The binder covers a largely helical patch of a bacterial soluble lytic murein transglycosylase, where tyrosines, a tryptophan and aliphatic side chains lie among charged and polar groups. It is a 65-residue minibinder with three helices.

Target sequence: MAELEGVIKSQRSSMNIESLRQYNIVRISAIISQYNRTMPGPMKYDIAREIYDASLLHTSLDVHLVCAIITYETNGTWNPELISSEGAMGLMQVMPITGMYIARSMHLNWVTPDEILLNPIHNIRIGARYLAALIDLYGVDGALAARRVGEWRASLWIKGGHRSGTLPEDVQKYMNDILKQYEALKQFKG

Starting binder: MKYSDKQREKILEEVRDIYAFVLATNRDTKDREEFVELIIEVGKNFGIDPDESREQLKFAEKILE

Every structure and outcome here comes from prediction, and none has been measured. Each mutant is built from the best design so far, called the parent, and compared with it.

## A20I and N45E

What happens when the binder takes A20I in helix 1 and N45E in helix 2? The mutant ranks higher and becomes the parent. A20 only grazes the target's E151, whereas I20 packs against both E151 and W152. N45 hardly reaches the target's M100, but E45 rests on it and forms a salt bridge with R104. Either the added nonpolar surface or the charge pair could explain the gain.

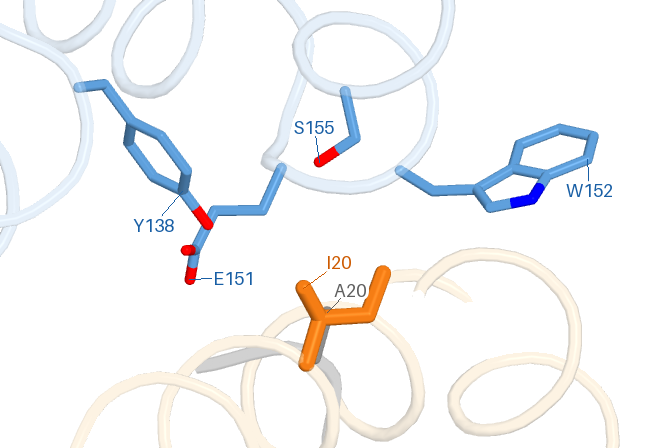
A20I, with the old side chain in gray, the new one in orange, and target residues Y138, E151, W152 and S155 in blue. Dashes in these pictures mark polar contacts in a single prediction; some don't hold up in repeat predictions, and the text doesn't count them.

## I63L

Does moving a side-chain branch matter, as I63L does in helix 3? Predicted binding is stronger, and the edit is kept. Both residues touch the target's W152 and S155 and make a backbone hydrogen bond to its K159. Leucine actually gives up a contact with target L156, so the contacts do not explain the gain.

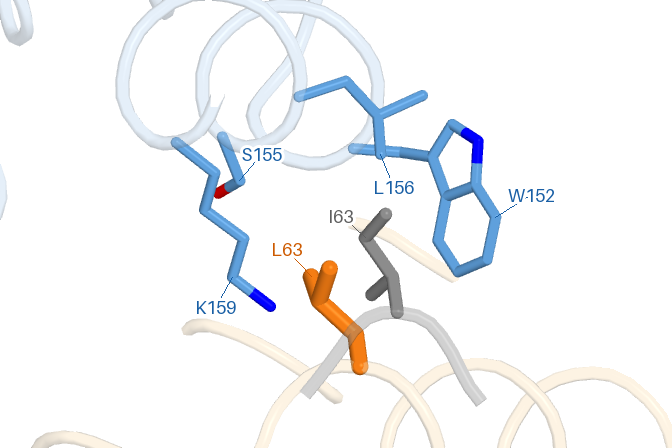
I63L beside target residues W152, S155, L156 and K159.

## V42T

What does a hydroxyl do in helix 2, through V42T? The ranking is about the same, and the parent keeps valine. Threonine has a similar shape, preserves the contact with the target's M100 and adds a hydrogen bond to R104. That bond may only repay the cost of taking a polar group out of water.

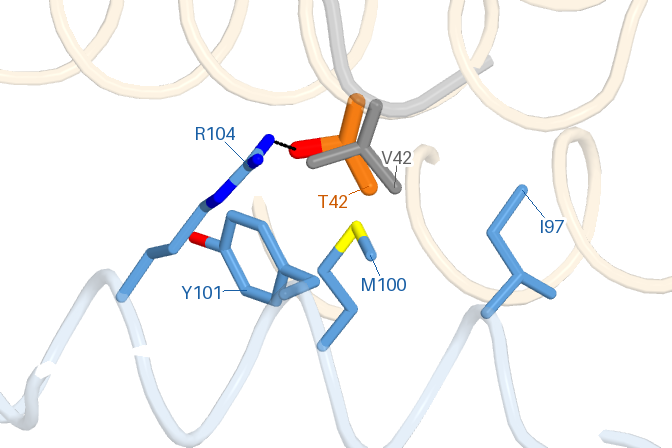
V42T with target residues I97, M100, Y101 and R104.

## F46G

How does helix 2 respond to F46G? The predicted loss is large, and F46 stays. Its ring lies against the target's P96, I97 and M100, while glycine makes no lasting contact. The binder also shifts, losing contacts between its R16 and target W152, and its L38 and target Y101. Uncovering the hydrophobic patch probably hurts, and glycine may loosen the helix too.

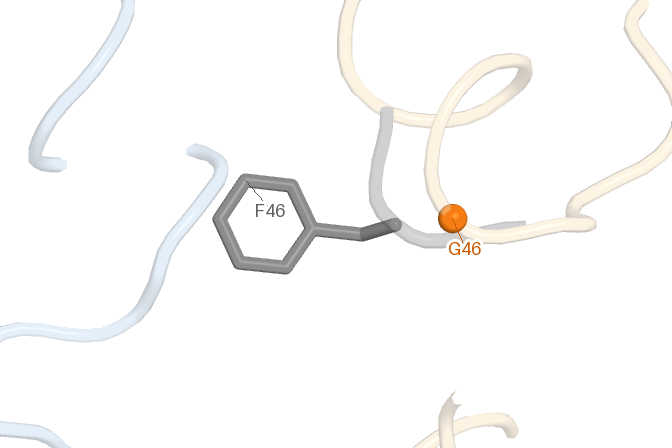
F46G, with the old binder laid onto the new pose and no target residue close enough to draw.

## F21H

What comes of F21H, a smaller, polar ring in helix 1? It brings a predicted gain and is carried forward. F21 contacts the target's I102, Y130, A133 and E151. H21 packs against Y130 and E151 and hydrogen bonds to the latter, while binder L63 regains target L156. A ring that can donate a hydrogen bond plausibly suits a site bordered by glutamate.

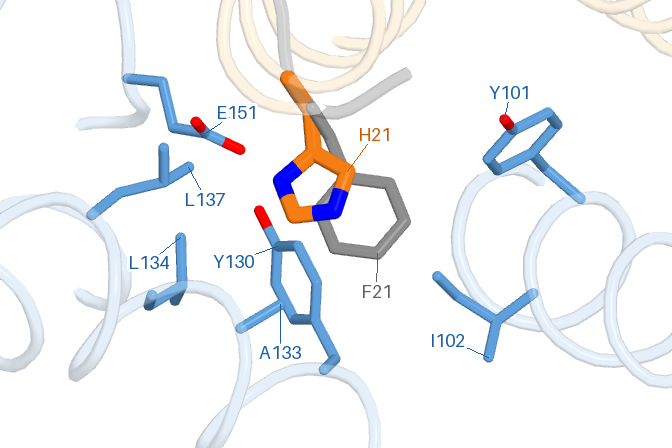
F21H among target residues Y101, I102, Y130, A133, L134, L137 and E151.

## F46L

And if helix 2 trades an aromatic side chain for an aliphatic one, with F46L? The mutant ranks far lower and is dropped. Leucine still touches the target's P96, I97 and M100, and even reaches P113. Elsewhere contacts rearrange, with binder I18 losing target I97 as binder V15 gains it. Since glycine also fares badly, this patch seems to favor the size or flat face of phenylalanine.

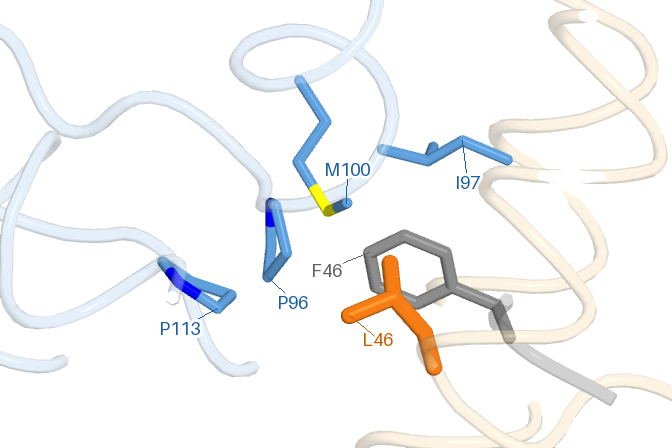
F46L with target residues P96, I97, M100 and P113.

## E14N and R16M

What follows when E14N and R16M remove two charges from helix 1? Predicted binding is much weaker, so neither is kept. E14 lies against the target's M95 and I97 and hydrogen bonds to T98, but the shorter N14 retains only I97. M16 contacts target W152, as R16 does. The visible loss is at position 14, though either edit could be responsible.

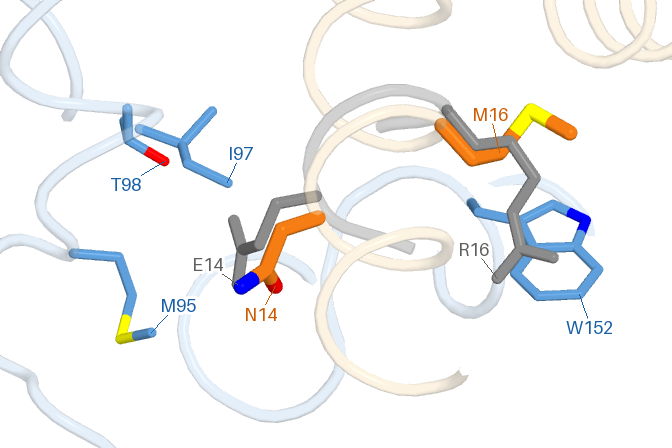
E14N and R16M with target residues M95, I97, T98 and W152.

## V22D and L38R

How do two new charges fare, V22D in helix 1 and L38R in helix 2? This mutant ranks lower, and the parent stands. D22 keeps valine's contact with the target's Y101 and adds a hydrogen bond to it. L38 lies across target Y101, R104 and S105, whereas R38 moves to M100 and brings its positive charge close to R104. The pose shifts as well. Repulsion is a plausible cause, but the edits are not tested separately.

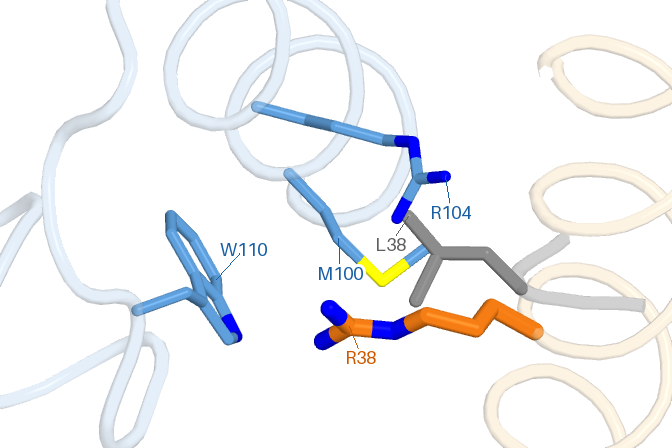
L38R with target residues M100, R104 and W110, the old binder laid onto the new pose.

## E45R and L63E

What about pairing E45R in helix 2 with L63E in helix 3? The result is a large predicted loss, and both are discarded. R45 abandons the target's M100 and the salt bridge with R104, turning to W110 and the backbone of V111. E63 still touches target W152 but loses L156 and the hydrogen bond to K159. A positive charge near arginine and a carboxylate on a nonpolar surface may both contribute.

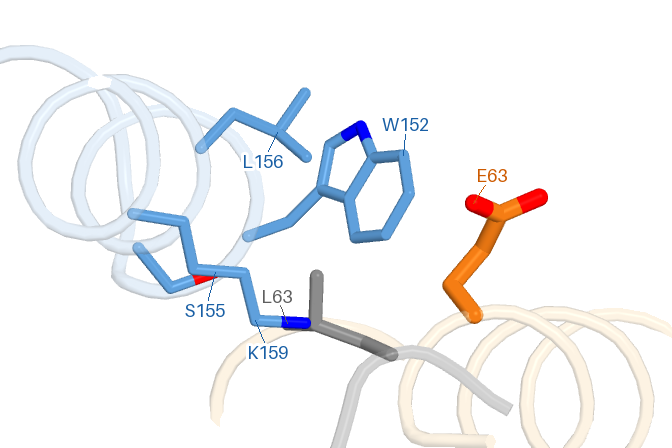
L63E beside target residues W152, S155, L156 and K159.

## A24R

Does the longer reach of A24R in helix 1 make a difference? Predicted binding is essentially unchanged, so the parent keeps alanine. A24 touches the target's L137, and arginine adds packing against Y138 and a hydrogen bond to S155. The cost of pinning down a flexible, charged side chain may offset those additions.

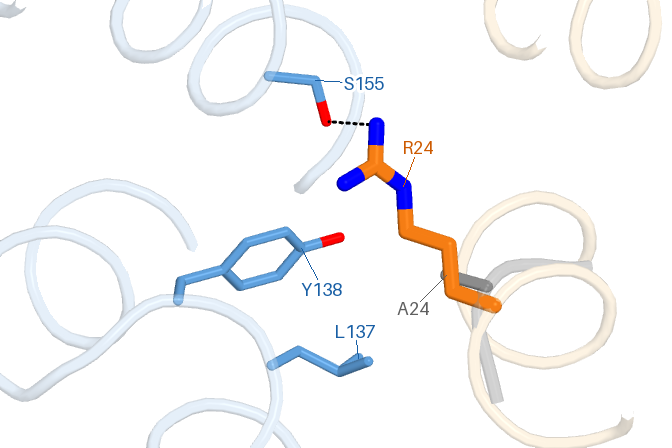
A24R with target residues L137, Y138 and S155.

## I20N

How does a polar side chain do in helix 1, with I20N? It ranks far lower, and isoleucine stays. Asparagine keeps the contact with the target's E151 and makes hydrogen bonds to Y138 and S155, but loses W152. Alanine also lacks that tryptophan contact, which suggests that nonpolar packing is worth more here than new hydrogen bonds.

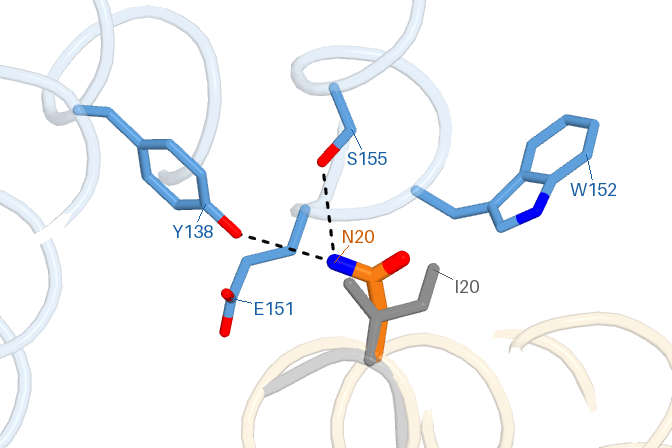
I20N with target residues Y138, E151, W152 and S155.

## A60I

What does extra bulk in helix 3 do, through A60I? Predicted binding weakens sharply, and the edit is left behind. Neither residue holds a stable contact with the target, yet nearby binder L63 loses target L156 and its backbone hydrogen bond to K159. The effect looks indirect, perhaps because isoleucine changes how helix 3 sits.

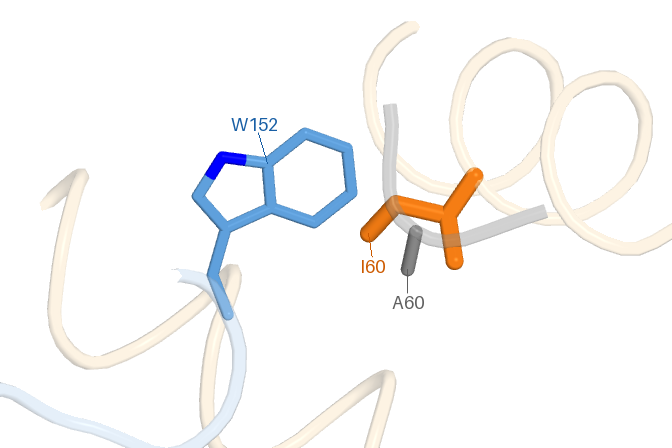
A60I with target residue W152.

## E14K, I18L, H21F and V22A

What happens when helix 1 takes E14K, I18L, H21F and V22A together? The mutant ranks about level with the parent, which is retained. K14 keeps the target's I97 but loses M95 and the bond to T98. L18 adds target T98 to isoleucine's I97 and Y101. F21 trades the hydrogen bond to target E151 for broader packing that includes Y101, L134 and L137, while A22 nearly lets go of Y101. Gains and losses may be cancelling.

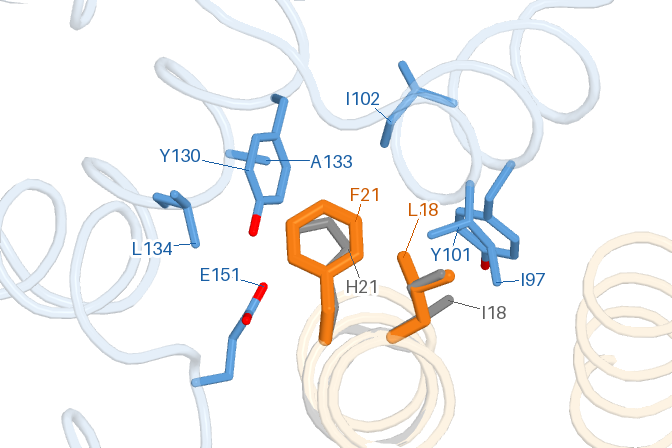
H21F and I18L among target residues I97, Y101, I102, Y130, A133, L134 and E151.

## E14H and E37N

Where do E14H in helix 1 and E37N in helix 2 lead? Predicted binding is stronger, and both enter the parent. H14 keeps the target's M95 and I97 but loses the hydrogen bond to T98. Binder position 37 has no consistent target contact before or after. A ring may suit those nonpolar neighbors better than a carboxylate does, but the contacts cannot assign the credit.

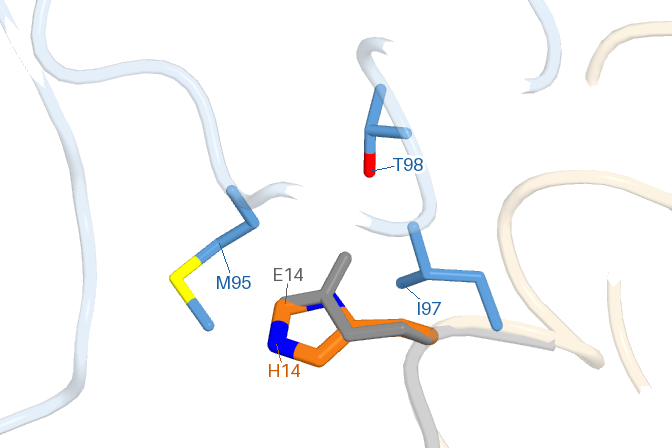
E14H with target residues M95, I97 and T98.

## F35E

What if F35E swaps a ring for a carboxylate in helix 2? The ranking hardly moves, and the parent is unchanged. F35 only brushes the target's Y101, while E35 hydrogen bonds to it. Competition from water may leave that bond with little net value.

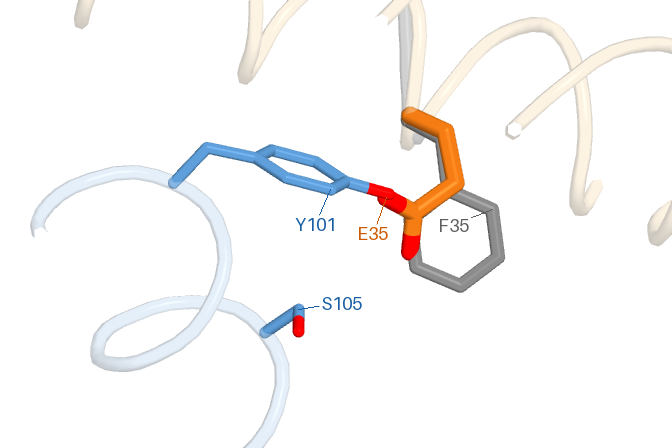
F35E with target residues Y101 and S105.

## K10N, I39Y, G43D and E45A

How does the binder handle K10N in helix 1 alongside I39Y, G43D and E45A in helix 2? It ranks far lower, and none is kept. In the parent, K10 and G43 graze the target's E86 and I97 respectively, I39 rests on its Y101, and E45 engages its M100 and R104. The mutant cannot be placed reliably, so its contacts are unknown. Crowding at positions 39 and 43 is one possible cause.

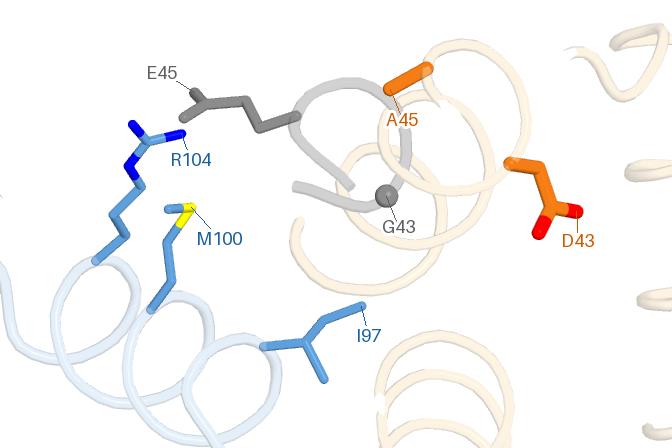
E45A and G43D with target residues I97, M100 and R104, the mutant laid onto the parent's pose.

## I18L, A24R, F35E and E45N

What comes of combining I18L and A24R in helix 1 with F35E and E45N in helix 2? There is a predicted gain, and all four are kept. L18 holds the target's Y101 and exchanges I97 for T98. R24 extends beyond target L137 to pack against Y138 and hydrogen bond to Y138 and S155. E35 now lies against target Y101 and bonds to it and S105. N45 keeps target M100 but gives up the R104 salt bridge.

A24R and F35E each make little difference alone in earlier parents. Their additional bonds here may help, but no single edit can be credited.

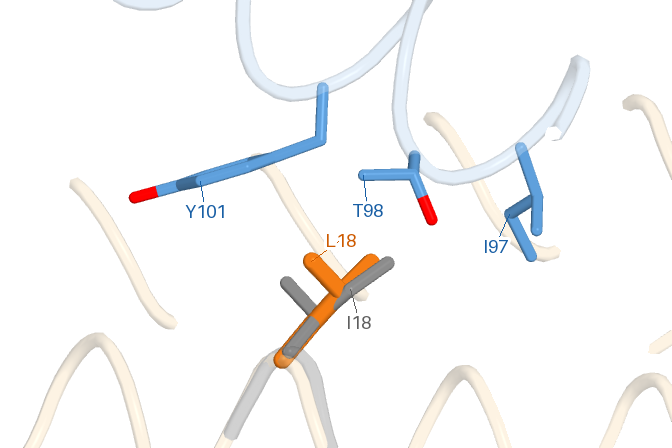
I18L with target residues I97, T98 and Y101.

## What this target wants

That last mutant is the best overall, ranking far above the start with a confidently predicted interface. It carries E14H, I18L, A20I, F21H, A24R, F35E, E37N and I63L, with position 45 back at asparagine.

Final binder: MKYSDKQREKILEHVRDLYIHVLRTNRDTKDREEEVNLIIEVGKNFGIDPDESREQLKFAEKLLE

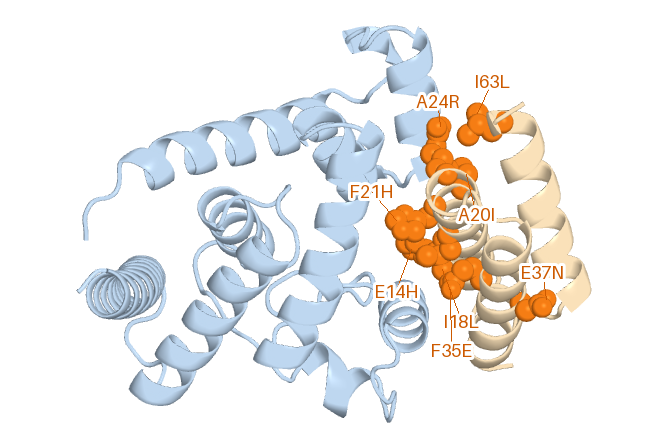
The final complex, with the target in pale blue, the binder in pale orange and side chains that differ from the start as orange spheres.

The predictions favor hydrophobic cover on two parts of the target. Its P96, I97 and M100 patch prefers phenylalanine at binder position 46. Its W152 is well served by isoleucine at 20 and leucine at 63, with binder R16 and F59 alongside and D17 bonding to the target backbone at E151 and W152.

Between those patches, the favored design surrounds the target's Y101 with aliphatic side chains at 18, 22, 38, 39 and 42, and offers its E151 a hydrogen bond from histidine at 21. Binder H14, R24 and E35 belong to higher-ranking combinations, though none is shown to help alone, and the salt bridge from position 45 appears dispensable.

The predictions argue against glycine or leucine at 46, asparagine at 20 and the bulk of isoleucine at 60. Less certainly, since these edits come in pairs, they disfavor arginine at 38 or 45 near the target's R104, and glutamate at 63. An added hydrogen bond often changes little on this surface, so the predictions favor designs that add polar contacts while keeping both hydrophobic patches covered.